Notebook: a nanobody against the molybdopterin synthase catalytic subunit

The target is the catalytic subunit of molybdopterin synthase from Micrococcales, possibly one domain of a longer protein. This enzyme takes part in making the molybdenum cofactor.

Target sequence: MSEKSSPVPELVEGPEILSHIADTPIDAAPLEDFVLTPANGALVTFRGIVRNHDHGEAVSALEYQAHPEAERFLAEACATVAAETGLRIAAVHRTGPLAIGDTALVAAAAAPHRAEAFAACERLVEIVKQTVPIWKRQHLATGTTEWVGL

The site combines helix residues F73, E76, K129, Q130 and T131, strand residues Q65, I134, W135, K136 and W147, and loop residues H55, H67, V132, P133, G149 and L150. It therefore offers exposed aromatic rings, some charge, and a stretch of backbone open to hydrogen bonds.

The binder is a nanobody, numbered sequentially along the chain.

Starting sequence, the first template: QVKLEESGGGLVQAGGSLRLSCAASERASRINLMAWFRQAPGAEREFVAVIWWKHGITYYADSVKGRFTISRDNAKVTVYLQMNNLKREDTAVYFCAVKRGGDNSPGERAMDYWGQGTQVTVSS

The two are predicted to dock like this:
């Protein structure tokens, strides 16, 4: 097949971000492997985990729902932090039905030193929460559906 | 702190159109999203439409898709709701809401400030 798609990156240059919206459980290891390079001595991984209550109410079902363009916004969030820091940045957000204790978000950054890694990961999580249109929906025992913040 | 002023409600025949406006007393740079909700007599308040301010993307309740359009004027810090092909079931008080920070949820509980509402009545 001839050149129908965009050129792939050169072997010595890799993509600086990894981002995905997943409908299955998130495995953090690929994200951590992606951000780590031999030059990096610190890795920070954040896990957003589903808690056992929301506003003190019983929940019959919980799911994360994403705007159709959420994947683009997640990639932009990662790209913003990568551009600001020069680091490799990764994030995966899960959608669909989740149970208490499930991981909804994994965000990872690695850097030569710990201060940079912490700062990059914190910045990434903040941008994701502020800009990526993903939200929780819970189904109450009455059959009513309501939208809940992350 | 943030004041929201809705306008544009009124009485309209089924099949007609109305345009709601809501001006916010806040800097555009401090707004995450603005949304419209509505409450019919005896019903719970329900989501209608949202616009995420920075990027301008929108999202709609299924009951209004294709008929309603949310938009913004960044310079006036004003959100609009163009309501076309109105039906009797659209009769409600319409509320403007704003979220300044936090997450991206357009849900009712996530909103920081609310307007006082404007009545829309659709007659047959």
């Amino acid at each position: 097949m001839s050149e129908k798609s965009s050129p792939v990156p050169e072997l010595v240059e890799g993509p600086e971000i990894l981002s995905h919206i997943a409908d299955t459980p998130i495995d953090a290891a690929p994200l951590e492997d992606f951000v780590l390079t031999p030059a990096n001595g610190a890795l920070v991984t954040f896990r957003g985990i589903v808690r056992n209550h929301d506003h003190g109410e019983a929940v019959s079902a919980l799911e994360y729902q994403a705007h159709p363009e959420a994947e683009r916004f997640l990639a932009e969030a990662c790209a913003t932090v990568a551009a600001e820091t020069g680091l490799r940045i990764a994030a995966v957000h899960r959608t669909g039905p989740l149970a208490i204790g499930d991981t909804a978000l994994v965000a990872a950054a690695a850097a030569p030193h710990r201060a940079e890694a912490f700062a990059a990961c914190e910045r990434l999580v903040e941008i994701v929460k502020q800009t990526v249109p993903i939200w929780k929906r819970q189904h109450l025992a009455t059959g009513t559906t309501e939208w809940v913040g992350l | 702190q943030v004041k929201l002023e809705e306008s544009g409600g009124g009485l309209v025949q089924a099949g007609g159109s109305l345009r709601l406006s809501c001006a916010a007393s806040e800097r555009a740079s401090r707004i995450n999203l603005m949304a419209w909700f509505r409450q019919a007599p005896g019903a719970e308040r329900e989501f209608v439409a949202v616009i995420w301010w920075k990027h301008g993307i929108t999202y709609y309740a299924d009951s209004v898709k294709g008929r309603f359009t949310i938009s913004r004027d960044n310079a006036k810090v004003t959100v609009y709701l163009q309501m076309n092909n109105l039906k009797r079931e659209d009769t409600a008080v319409y509320f403007c809401a704003v979220k300044r920070g936090g997450d991206n949820s357009p849900g009712e509980r996530a909103m920081d400030y609310w307007g006082q509402g404007t009545q829309v009545t659709v007659s047959s």

In the starting model, CDR2 residues W52, H55, I57 and Y59 lie over the target's P133, W135, F73, H67 and W147. In CDR3, N104 bonds to the K129–V132 backbone, P106 sits against W135 and W147, and R109 pairs with E146. All poses and binding effects here are calculated, not measured, and only experiments could confirm them.

1. Design 1 carries Y59D in CDR2. It is a poorer predicted binder than the template. Y59 lies against the target's H67, W135 and W147, whereas the model with D59 gives no reliable placement, so its new contacts cannot be read. A likely reason is that a short, charged side chain is a poor substitute for an aromatic ring beside two tryptophans.

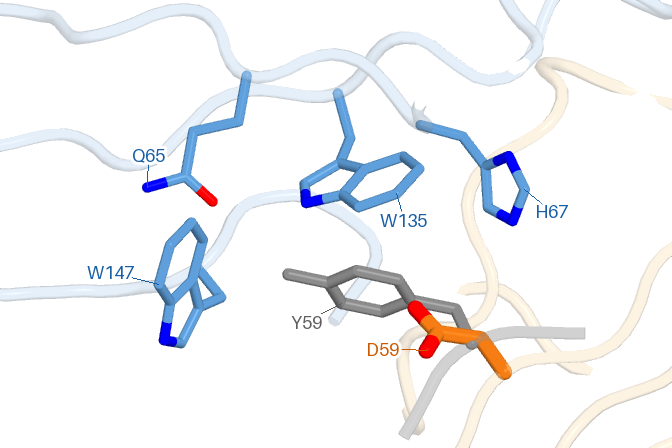
Close-up of Y59D, with the old side chain in gray, the new one in orange and target residues Q65, H67, W135 and W147 in blue. These views use one predicted model apiece and draw its polar contacts as dashes; a bond that most other predictions lack is treated as absent in the text.

2. Design 2 combines Y59L in CDR2 with S105R in CDR3. The pair is predicted to be deleterious. Y59 has the aromatic contacts described above, while S105 only grazes W135, W147, V148 and G149 on the target. Neither new side chain can be placed with confidence. Leucine is greasy but not aromatic, and arginine brings bulk and charge; either could be at fault, and this design does not separate them.

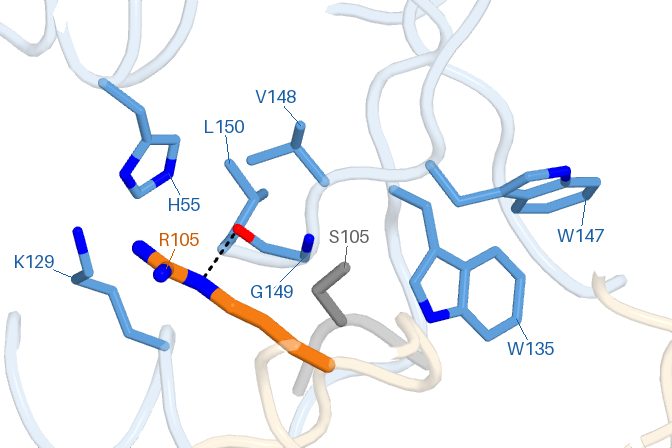
Close-up of S105R, with target residues H55, K129, W135, W147, V148, G149 and L150.

3. Design 3 carries H55L in CDR2, and by the score it is level with the template, which stays in place. The binder's H55 rests on the target's F73. L55 keeps that contact and adds T131, while N104 loses its side-chain bond to the T131 backbone. Leucine probably suits F73 because both are hydrophobic, and the gain and loss may roughly cancel.

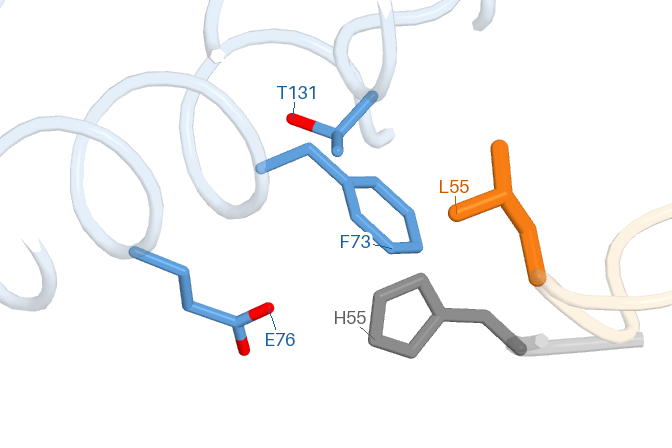
Close-up of H55L, with target residues F73, E76 and T131.

4. Design 4 changes two neighbours in CDR3, D103S and N104K. It is inferior by the score. In the template, D103 touches G149, and N104 is a hub: it bonds to the backbone of K129, T131 and V132 and also contacts Q130. The new model leaves both positions unresolved. Lysine's positive charge close to the target's own K129 may be unfavourable, but the loss of D103 could matter too.

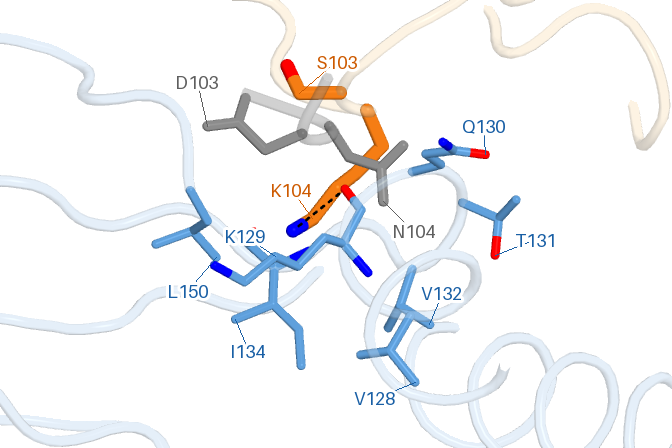
Close-up of N104K and D103S, with target residues V128, K129, Q130, T131, V132, I134 and L150.

5. Design 5 carries H55W in CDR2. It is expected to be a weaker binder than the template. H55 contacts F73 on the target; with W55 the predicted complex is too uncertain to yield contacts. Tryptophan is aromatic, so chemistry alone does not rule it out beside F73, but it is much larger than histidine and may simply not fit.

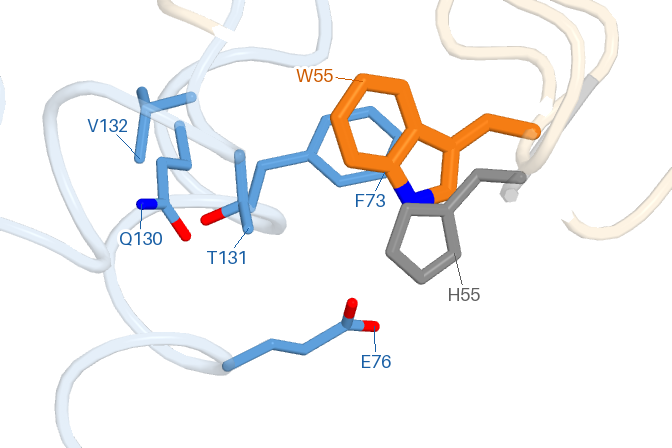
Close-up of H55W, with target residues F73, E76, Q130, T131 and V132.

6. Design 6 joins H55Y and Y59G, both in CDR2. The combination is a poorer predicted binder. The template's H55 covers F73 and its Y59 covers H67, W135 and W147, but the new model fixes neither position. Glycine has no side chain to offer the tryptophans, which may account for much of the loss, though the share due to H55Y stays unknown.

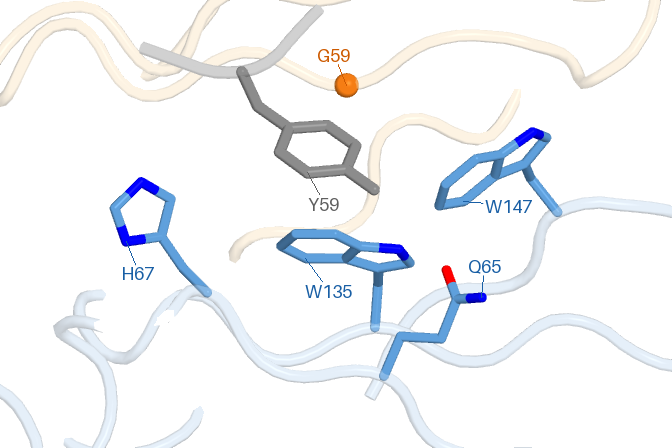
Close-up of Y59G, with target residues Q65, H67, W135 and W147.

7. Design 7 pairs W52Y in CDR2 with P106F in CDR3. By the score it is inferior to the template. W52 sits on P133 and W135, and P106 on W135 and W147, so both mutations touch the same aromatic patch. No dependable pose comes back. Both replacements are aromatic, so loss of ring character does not explain the result, and the two effects cannot be told apart.

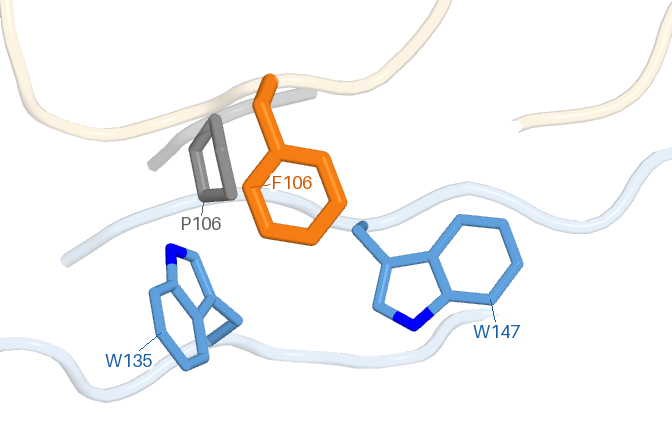
Close-up of P106F, with target residues W135 and W147.

8. Design 8 makes two adjacent CDR2 mutations, I57A and T58P. Together they are predicted to be beneficial, and Design 8 becomes the template. A57 keeps the contacts with H67 and F73 but gives up P133, and P58 keeps the backbone bond to H67 that T58 makes. Nearby, K54 reaches T131, H55 bonds to the T131 backbone, and N104 trades T131 for P133. Y59 no longer touches H67. The smaller alanine may let the loop settle differently, but credit belongs to the pair.

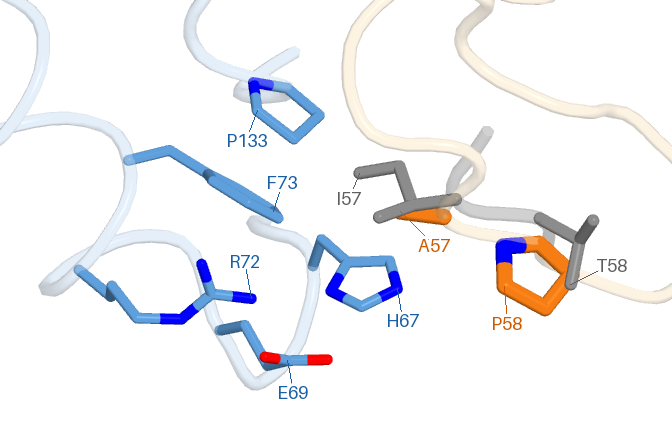
Close-up of I57A and T58P, with target residues H67, E69, R72, F73 and P133.

9. Design 9 carries Y59N in CDR2. It is expected to bind less strongly than the template. There, Y59 lies on W135; N59 touches L150 instead, and the whole binder shifts. The move brings N32 to Q130, F47 to L150 and R109 to E146, but costs H55 its bond to T131 and N104 its contacts with V132 and P133. Asparagine is small and polar, so it probably cannot replace a ring against tryptophan.

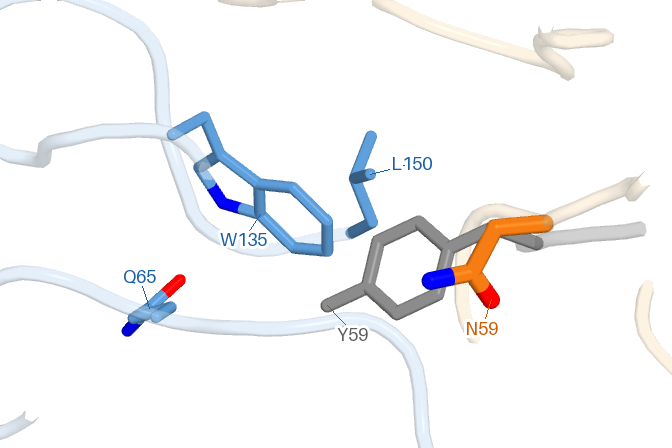
Close-up of Y59N, with target residues Q65, W135 and L150.

10. Design 10 combines A57V in CDR2 with K99A in CDR3. The pair is predicted to be neutral, and the template is kept. V57 touches H67 and F73 just as A57 does, and position 99 has no lasting target contact before or after. Around them, Y59 regains H67, S105 meets W135 and R109 pairs with E146, while K54 and H55 lose T131 and N104 loses P133. Valine is only slightly larger than alanine and equally nonpolar, which fits the small effect.

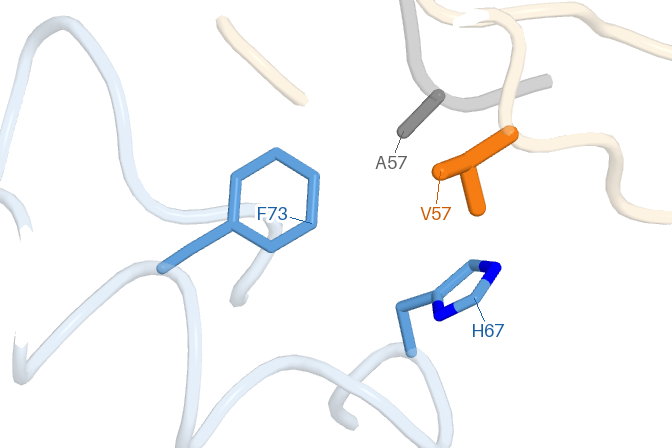
Close-up of A57V, with target residues H67 and F73.

11. Design 11 carries S105D in CDR3. It scores about the same as the template, which is retained. S105 makes only glancing contact with W135, G149 and L150, and D105 does much the same with W135 and G149. N104 picks up T131 as K54 lets it go. A side chain at the margin of the interface has little to win or lose, which may be why the added charge hardly registers.

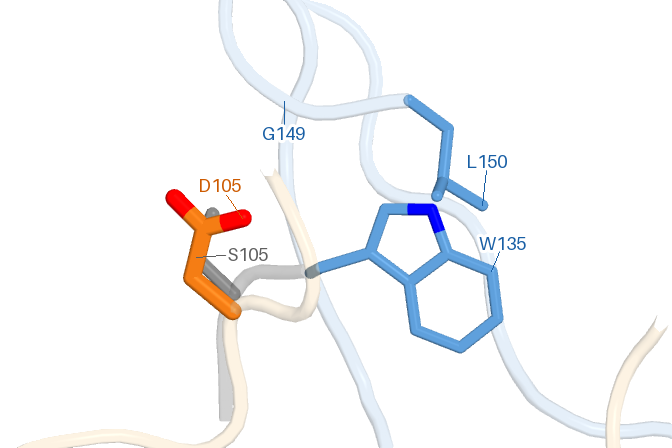
Close-up of S105D, with target residues W135, G149 and L150.

12. Design 12 carries N104D in CDR3. It is a much poorer predicted binder. N104 bonds through its side chain to the backbone of K129 and V132 and rests on V132 and P133; with D104 the model finds no trustworthy arrangement. The two side chains are nearly the same size, so the negative charge is the likelier problem, even with K129 nearby.

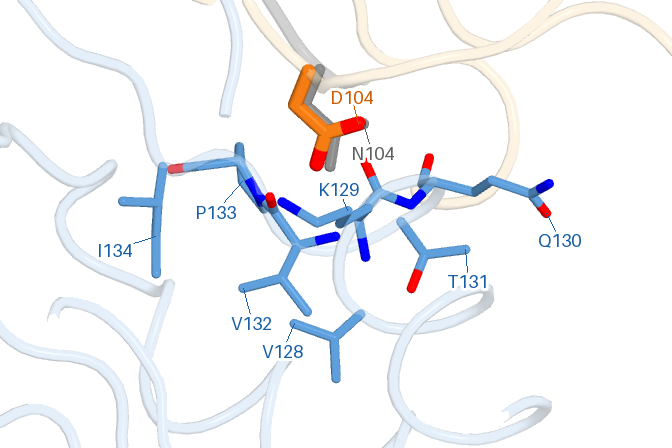
Close-up of N104D, with target residues V128, K129, Q130, T131, V132, P133 and I134.

13. Design 13 puts G102N beside N104D in CDR3. This pair, too, is predicted to be deleterious. G102 skims K129 in the template, and N102 has no stable contact. D104 retains only a light touch on K129 where N104 had bonds to K129 and V132. The binder moves, W52 gains L150 and P106 loses W135. The charge at 104 again looks unhelpful, though G102N may contribute.

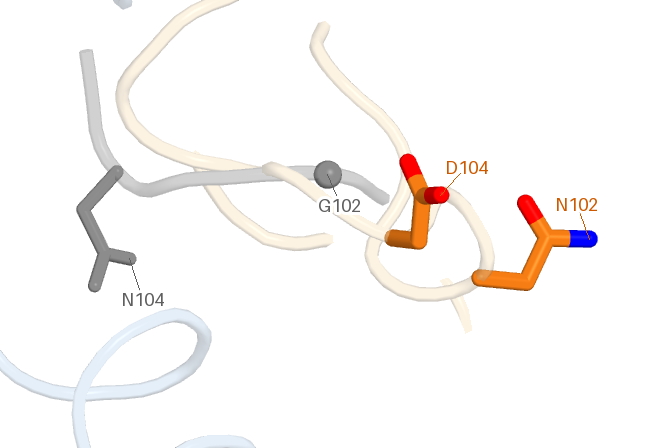
Close-up of N104D and G102N, with the old binder laid onto the new pose and no target residue close enough to be drawn.

14. Design 14 carries N104G in CDR3. It is a better predicted binder and becomes the template. The N104 side-chain bonds to K129 and V132 disappear, and G104 only brushes K129, I134 and W135. In exchange, N32 bonds to the K129 backbone and touches Q130, and the R100 backbone bonds to Q130, though H55 loses its bond to T131. Removing the side chain may give these neighbours room to approach.

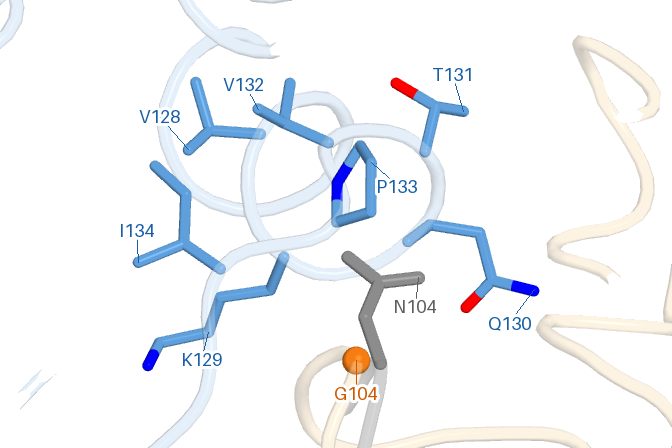
Close-up of N104G, with target residues V128, K129, Q130, T131, V132, P133 and I134.

15. Design 15 carries P106F in CDR3. It is far superior to the template by the score and takes its place. F106 touches the same two residues as P106, W135 and W147, and S105 gains a side-chain bond to the K136 backbone. An aromatic ring probably suits a pair of tryptophans better than proline does. Design 7 has the same mutation, but with W52Y and on an earlier template, so the contrast does not show which difference matters.

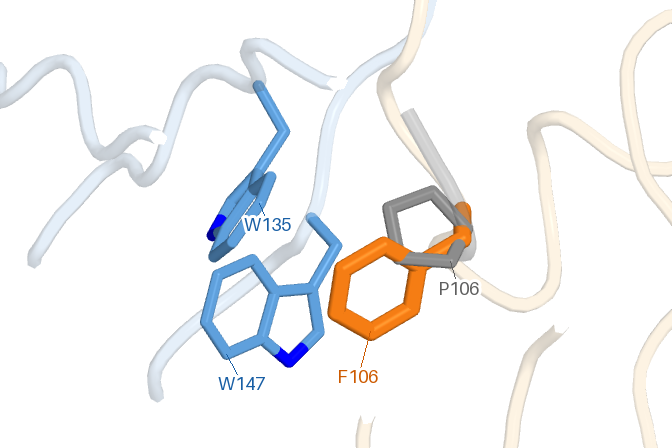
Close-up of P106F, with target residues W135 and W147.

Design 15 is the best of the series and a far stronger predicted binder than the start. It carries I57A, T58P, N104G and P106F.

Final sequence: QVKLEESGGGLVQAGGSLRLSCAASERASRINLMAWFRQAPGAEREFVAVIWWKHGAPYYADSVKGRFTISRDNAKVTVYLQMNNLKREDTAVYFCAVKRGGDGSFGERAMDYWGQGTQVTVSS

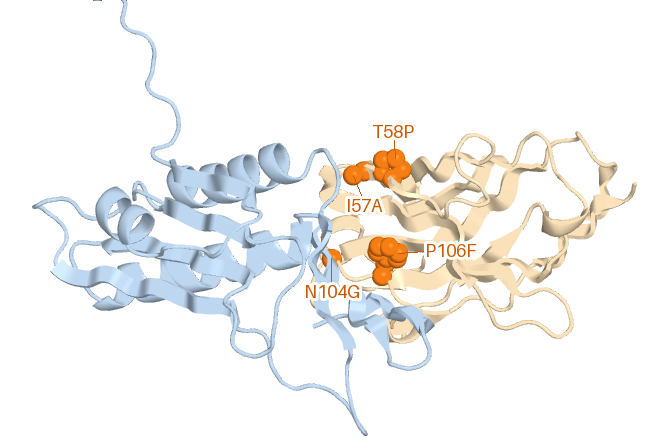
The whole final complex, with the target in pale blue, the binder in pale orange and the side chains that differ from the start as orange spheres.

What this target wants from a binder, as far as the predictions favor it, is aromatic cover over W135 and W147. Tyrosine at 59 is the safest choice: aspartate and asparagine each fail alone, and leucine and glycine fail in company. Phenylalanine at 106 is favored in the final setting. W52 lies on P133 and W135 and is best kept, though its only mutation is tested alongside another.

Against F73, position 55 accepts histidine or leucine, while tryptophan is disfavored. At 57 a small nonpolar residue serves: alanine arrives together with P58, and valine looks equivalent in a paired test.

Near K129 to I134, the predictions favor glycine at 104, where the final model shows a backbone-to-backbone bond with I134. Aspartate there is best avoided, and lysine is doubtful because it is tried only with D103S. N32 and R100 then supply bonds to the backbone of K129 and Q130. Serine at 105 bonds to the K136 backbone in the final model; aspartate is tolerated in an earlier template, and arginine is unproven because it appears only beside Y59L.